Tuning a minibinder against an ImmA/IrrE family metallo-endopeptidase

The target is an ImmA/IrrE family metallo-endopeptidase from Desulfovibrionaceae, and the binder is a 77-residue minibinder. All structures and outcomes here are model predictions, untested by experiment.

Target sequence: MHSCTPPQPTEKPKVEIENIALKIRNEFFQSDMPTSKKLAKMIERLNGKVLFLENTTRTESIEAENGKFTIFLPHGTSVVRDNFTIAHELGHYFLHLKDRVTGTCETISCNRGGSDRLEWEANWFAAELLMPKQEFGQKAKELQYNHEDLADYFGVSSAAARVRLKSLNLI

Starting design: RRSSRKSALERRERILRALSEKNGGIVEYADFLAESDDDDAYDDDDDAFFLLAFAYAFFGDDMDEEEAFAAFLELLQ

Predicted starting complex, target first:
């Protein structure tokens, strides 16, 4: 790993990170397709890649170099878990890496086990990217607060949809 | 329509293995999505680690760790 400035948390308030995620969602999530395909198209437009890891000892991560990035996914998961992992790593890309990758010889990586604040920021980004508060609340009313139907609609696990309902005080 | 979790994981591993052999060990997610059945995307009911990550994403800075853990435990029931 080449010498470079390690990633640092933005220290931004949660609301500001959520607004960043929402703005990016509005720019990239404009077609009617499954969330996994929306994410894949978004990453293609950003000149990134998503690869599966060949061995199981390496954790989910993102590496950025020369204005490009690669997200690494493990085997043995599901597409809805992949959606969250990809959204989480995109949080690292937009919040922690994009403005810090310079030159031709630096690789910057973020592991899921980084500092608590660094990981919280990426999680806040991911949650809003996948399940934005206003759209989720409106759809929840339409689907009679059924977390399984919400999960299908947003491309997340039924548990994630249930947690979102509780966090927004909708149940 | 949802597949069982076991059969979805078996199909995923079969696709990943085939793509790995075809591409010399490198598997791109876009190639996996092109080969996968979209209906398999929705079966993910028992990943406790994944649930904890979501609990922290929604509750972390807004409540203490004990409250976030309690919200997580409610999801497991």
């Amino acid at each position: 790993m080449h010498s470079c400035t390690p990633p640092q948390p933005t220290e931004k308030p949660k609301v500001e990170i959520e607004n960043i995620a929402l703005k990016i969602r509005n720019e990239f999530f404009q077609s009617d397709m499954p969330t996994s395909k929306k994410l894949a198209k978004m990453i293609e437009r950003l000149n990134g890649k998503v690869l599966f890891l060949e061995n199981t000892t390496r954790t989910e991560s993102i590496e950025a170099e020369n204005g490009k990035f690669t997200i690494f996914l493990p085997h043995g998961t599901s597409v809805v878990r992949d959606n969250f992992t990809i959204a989480h790593e995109l949080g690292h890309y937009f919040l922690h890496l994009k403005d810090r990758v310079t030159g031709t010889c630096e690789t910057i990586s973020c592991n899921r086990g980084g500092s608590d604040r660094l990981e919280w920021e990426a999680n806040w980004f991911a949650a809003e990217l996948l399940m934005p508060k206003q759209e989720f609340g409106q759809k929840a009313k339409e689907l009679q607060y059924n977390h399984e139907d919400l999960a299908d609609y947003f491309g997340v696990s039924s548990a994630a949809a249930r947690v979102r309902l509780k966090s927004l005080n909708l149940i | 329509r949802r597949s069982s979790r076991k059969s979805a994981l078996e199909r995923r591993e079969r696709i990943l293995r085939a793509l790995s052999e075809k591409n010399g060990g490198i598997v791109e997610y876009a190639d996996f999505l092109a080969e996968s059945d979209d209906d398999d995307a929705y079966d993910d009911d028992d990943d406790a680690f994944f649930l904890l990550a979501f609990a922290y994403a929604f509750f972390g800075d807004d409540m203490d760790e004990e409250e976030a853990f309690a919200a997580f435990l409610e999801l497991l029931q």

The binder spreads over two patches. At one, its Val27 and Tyr29 form backbone hydrogen bonds with the target's Phe52 and Val50, while its Arg12 makes a salt bridge to the target's Asp82. At the other, Phe50, Phe54, Phe58 and Phe59 of its third helix lie against the target's Phe84, Met131 and Val163. An acidic binder loop runs between the patches. Each new design mutates the binder in the working design, the best so far.

Problem: We need a binder at least as good as the start. Does Leu9Phe with Arg12Pro and Ile26Leu clear that bar?

Solution: No, it is predicted to fall short, and no reliable placement emerges. Leu9 and Ile26 only graze the target, but Arg12 bonds to the target's Thr77 and Asp82. Proline cannot replace those bonds and strains a helix, making it the likeliest culprit.

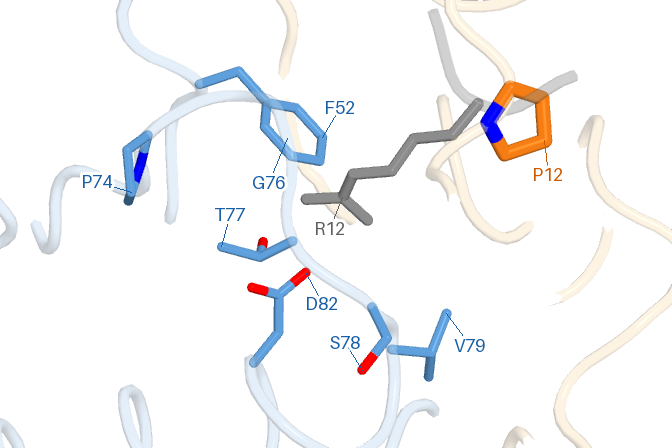
Arg12Pro near the target's Thr77 and Asp82, with the old side chain gray, the new one orange and target residues blue. Here and below, any dashes link polar atoms that lie close in one sampled model; the discussion ignores those that don't recur across predictions.

Problem: Is the combination of Leu33Met, Phe50Gln and Phe59Asn affinity-enhancing, affinity-reducing or affinity-neutral?

Solution: Affinity-reducing, by prediction, with its position on the target uncertain. In the working design, these residues cover the target's Lys37, Phe84 and Val163, respectively. Trading two aromatic rings for polar amides probably sacrifices hydrophobic contact.

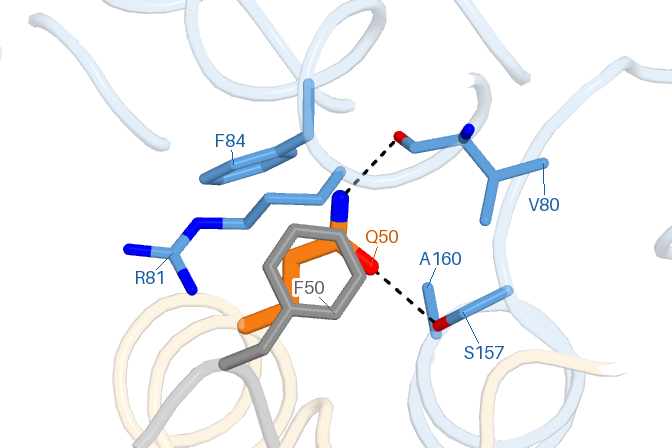
Phe50Gln beside the target's Arg81 and Phe84.

Problem: Will Phe50Leu and Leu75Glu let the binder engage the target more strongly?

Solution: Yes, more strongly in the model, and this becomes the working design. Leu50 keeps hydrophobic contact with the target's Phe84 while shifting from Arg81 to Val80. In the fourth helix, Glu75 stays against the target's Val163 and moves from Arg162 to Lys166, whose positive charge should suit it. Either mutation could be responsible.

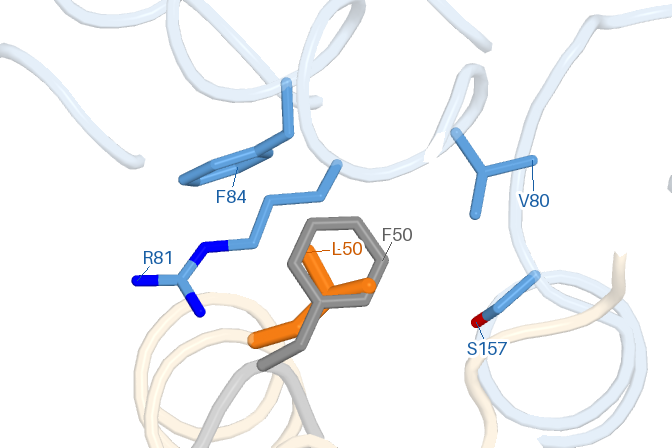
Phe50Leu among the target's Val80, Arg81 and Phe84.

Problem: In binding terms, are Ser20Asn and Asp47Met together an improvement or a regression?

Solution: A large predicted regression. Asn20 gains a hydrogen bond to the target's Glu54, but uncharged Met47 gives up the salt bridge to its Arg81. Nearby binder residues 44 and 45 also lose hydrogen bonds, suggesting that Asp47 helps anchor the loop.

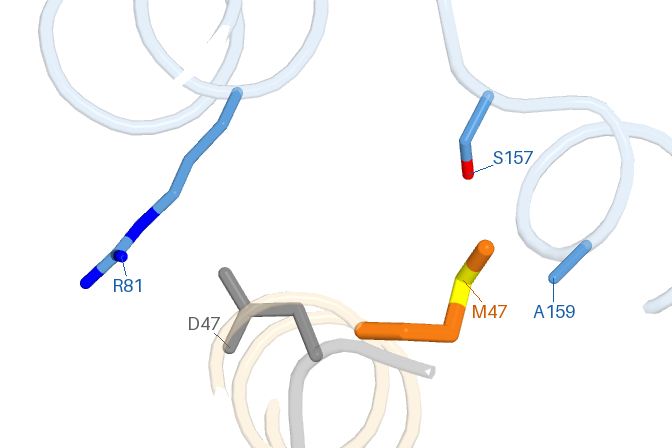
Asp47Met near the target's Arg81.

Problem: Could Ala41Gly and Leu76Tyr cost the binder some of its grip?

Solution: No, the modelled grip stays about as before, so the working design stands. Gly41 loses only a faint touch on the target's Val79. Tyr76 leaves the target's Ala159 and Val163 but still bonds to Arg162, while the binder's third helix gains contacts that may compensate.

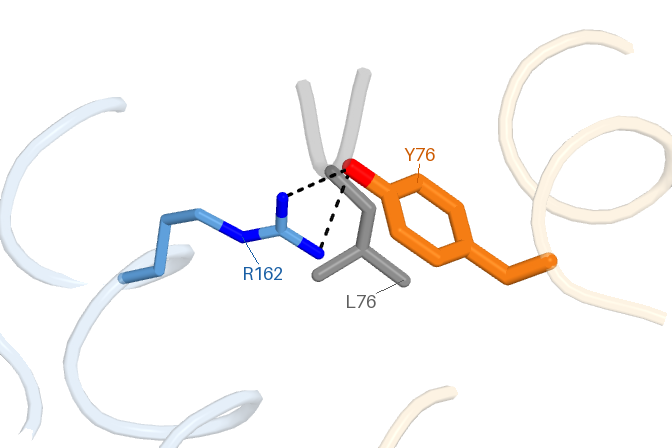
Leu76Tyr by the target's Arg162, with the old binder laid onto the new pose.

Problem: Does Asp45Ser at least match the working design?

Solution: Yes, it is predicted to surpass it, and we keep it. Both side chains leave this loop position hydrogen-bonded to the target's backbone at Ser158 and Ala159, so the contacts do not readily explain the gain. Perhaps a small, neutral residue eases repulsion within the aspartate-rich loop.

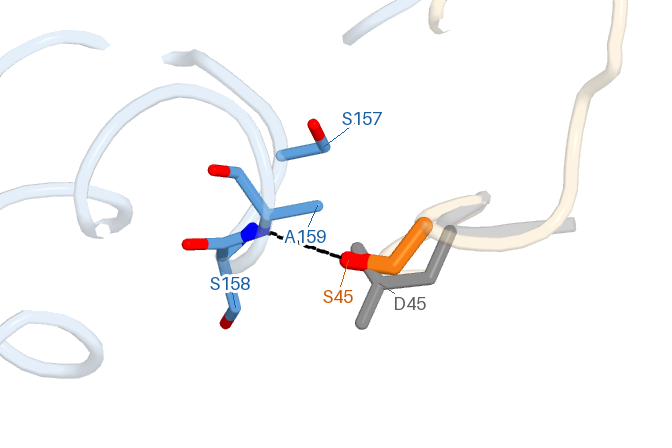
Asp45Ser beside the target's Ser157, Ser158 and Ala159.

Problem: How would you categorise the effect of Ala41Asp on affinity?

Solution: As about neutral in the prediction, and it is not adopted here. Asp41 reaches the target's Val79, where alanine has no lasting contact, but a carboxylate presumably gains little from merely touching a hydrophobic residue.

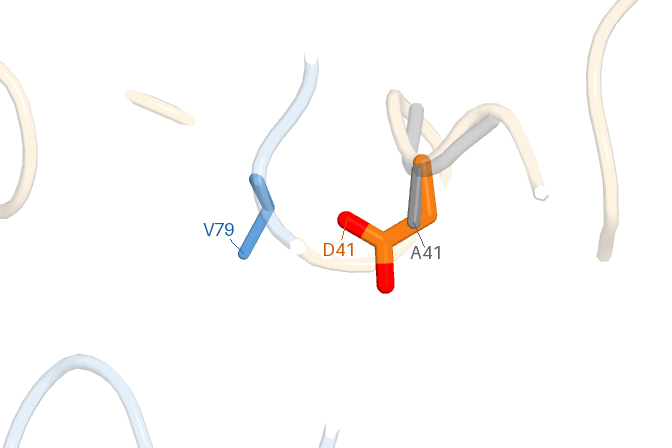
Ala41Asp next to the target's Val79.

Problem: Will Arg12Trp, Asp43His and Leu76Met strengthen the binder's hold?

Solution: No, the expected hold is far weaker, and the model finds no dependable arrangement. The mutations remove Arg12's salt bridge to the target's Asp82, the Asp43 side chain that bonds to its Ser158, and Leu76 beside its Val163. Losing polar anchors on both patches may be too much.

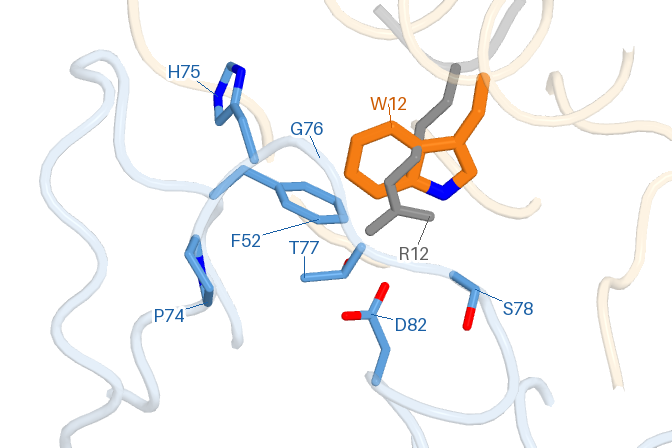
Arg12Trp near the target's Phe52, Thr77 and Asp82.

Problem: Is the design with Leu16Lys, Asp43Lys and Phe59Asn an improvement or a regression?

Solution: A predicted regression. Lys16 still lies against the target's Phe52 and His75. Lys43 swaps hydrogen bonds with the target's Ser158 for a salt bridge to Asp152, which the binder's Arg2 loses. Asn59 abandons the target's Val163 and Ser167. The new charge pair seems a poor return for these losses.

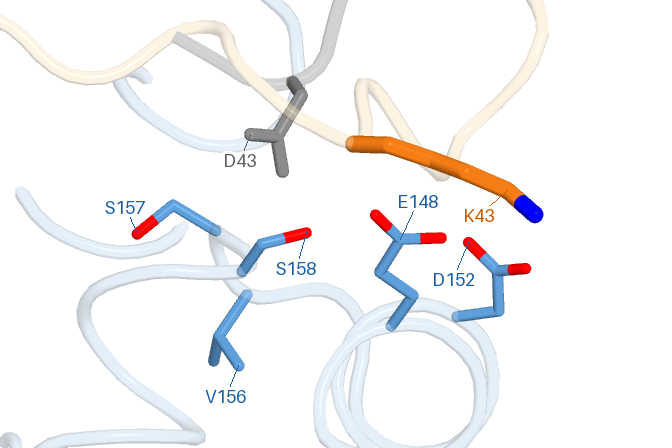
Asp43Lys near the target's Asp152 and Ser158.

Problem: Could Glu28Thr, Ser36Tyr and Ala55Thr loosen the grip?

Solution: No, the computed grip tightens, and all three are carried forward. Thr28, in a loop, keeps touching the target's Leu51. Tyr36, also in a loop, newly reaches the target's Val79, and Thr55 in the third helix reaches its Val163. The larger side chains plausibly bury more hydrophobic surface, though their shares are unknown.

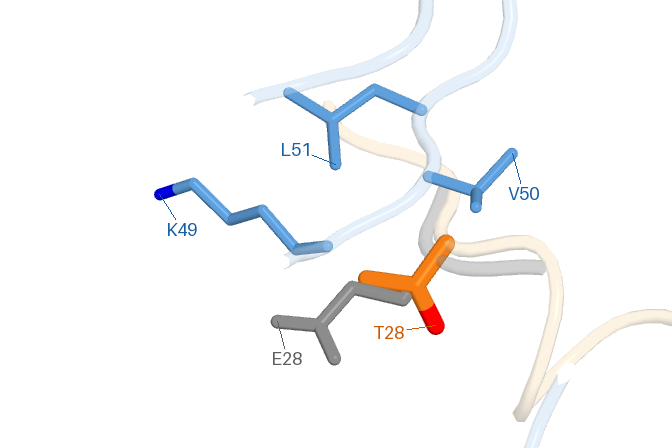
Glu28Thr alongside the target's Lys49, Val50 and Leu51.

Problem: Does a design with Asp38Pro and Ala41Asp meet the working design's standard?

Solution: Yes, it is predicted to exceed it, and it takes over. Neither loop position has a persistent contact beforehand. Now Pro38 nestles against the target's Pro34, Lys37 and Val79, and Asp41 hydrogen-bonds to the Val79 backbone. Since Ala41Asp alone is neutral in an earlier background, proline may be shaping the loop so that this bond can form.

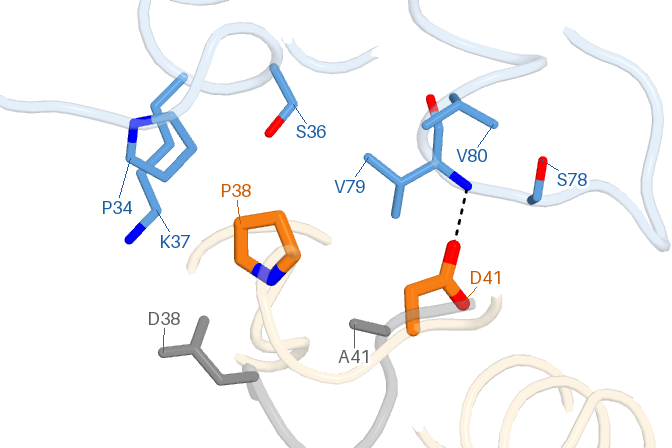
Asp38Pro and Ala41Asp near the target's Pro34, Lys37 and Val79, with the old binder laid onto the new pose.

Problem: Where do Leu33Lys, Asp61Ile and Met63Tyr fall: affinity-enhancing, reducing or neutral?

Solution: Strongly affinity-reducing, by prediction, with no trustworthy binding position. Lys33 would put a positive charge by the target's Lys37, and Ile61 cannot keep the salt bridge to its Lys14. Rigid Tyr63 may fit poorly where flexible methionine lies against the target's Trp120 and Trp124. Any of these could contribute.

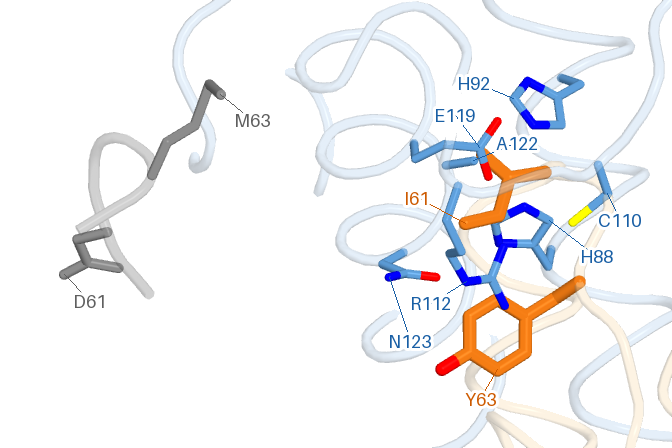
Met63Tyr and Asp61Ile with the target's His88, His92, Glu119 and Asn123, the variant laid onto the earlier design's pose.

Problem: Will Leu16Met make the binder engage more strongly?

Solution: No, about as strongly in the model, so leucine stays. In the first helix, methionine retains the contact with the target's Phe52 and adds His75. Either hydrophobic side chain appears adequate.

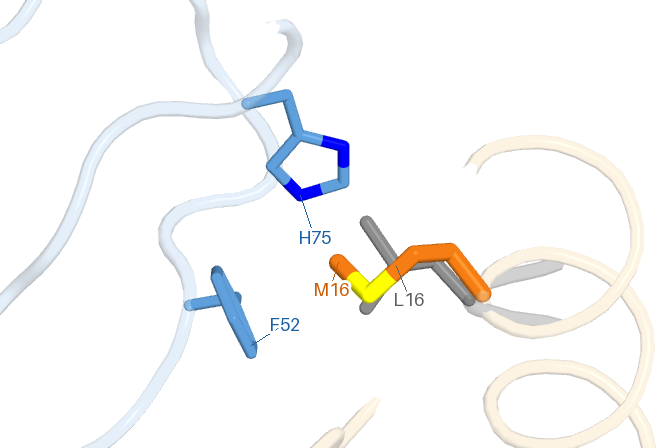
Leu16Met against the target's Phe52 and His75.

Problem: Do Leu16Glu and Pro38Trp bring an improvement or a regression?

Solution: A large predicted regression. Glu16 hydrogen-bonds to the target's His75 but leaves Phe52. Trp38 touches the same target residues as proline, yet cannot restrain the backbone in the same way. Lost hydrophobic cover, a looser loop or both may be responsible.

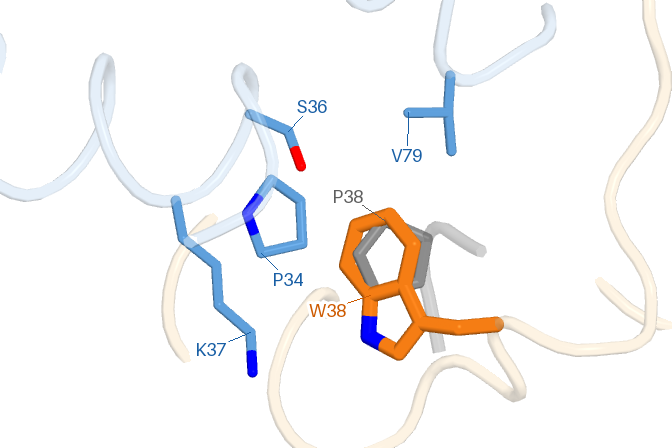
Pro38Trp by the target's Pro34, Lys37 and Val79.

Problem: Could Leu9Ser weaken the grip?

Solution: No, the expected grip is about unchanged, and leucine is retained. Serine drops the first helix's contact with the target's Gly76, which therefore seems dispensable.

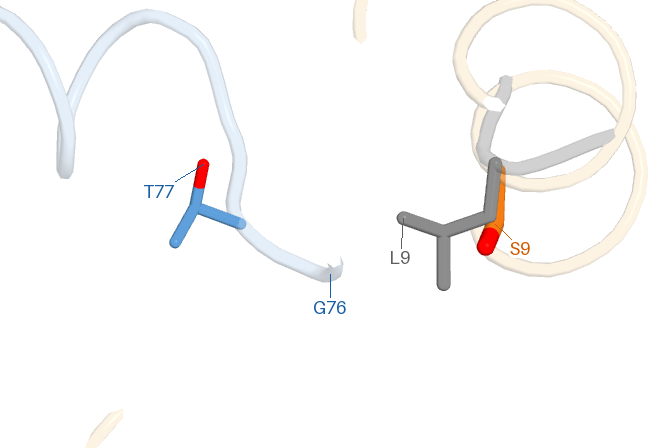
Leu9Ser near the target's Gly76 and Thr77.

The best design overall carries Glu28Thr, Ser36Tyr, Asp38Pro, Ala41Asp, Asp45Ser, Phe50Leu, Ala55Thr and Leu75Glu. It is predicted to bind far better than the start, with a confidently modelled interface.

Final design: RRSSRKSALERRERILRALSEKNGGIVTYADFLAEYDPDDDYDDSDDAFLLLAFTYAFFGDDMDEEEAFAAFLEELQ

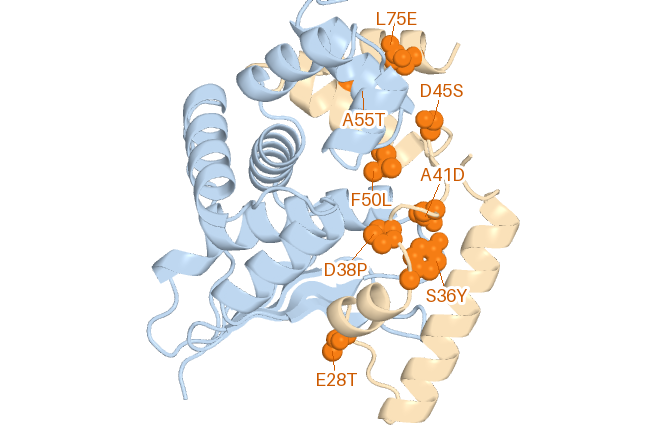
The final complex, with the target pale blue, the binder pale orange and side chains that differ from the start as orange spheres.

For this target, the predictions favor hydrophobic cover on both patches: leucine or methionine at binder position 16 against the target's Phe52, and Leu50, Phe54, Phe58 and Phe59 over its Phe84, Met131 and Val163. The binder's Val27 and Tyr29 hold the target's strand throughout the best design's backbone pairing, while its Tyr36, Pro38 and Asp41 surround the target's Val79.

They also favor matched charges, with the binder's Arg12, Asp47, Asp61 and Glu75 facing the target's Asp82, Arg81, Lys14 and Lys166, respectively. Small hydrogen-bonding residues, the binder's Asp43 and Ser45, suit the target's backbone around Ser158. Most of this evidence comes from combined mutations, but it argues against removing those salt bridges, putting polar amides in place of the third helix's hydrophobic contacts, or trading an established anchor for a new polar bond.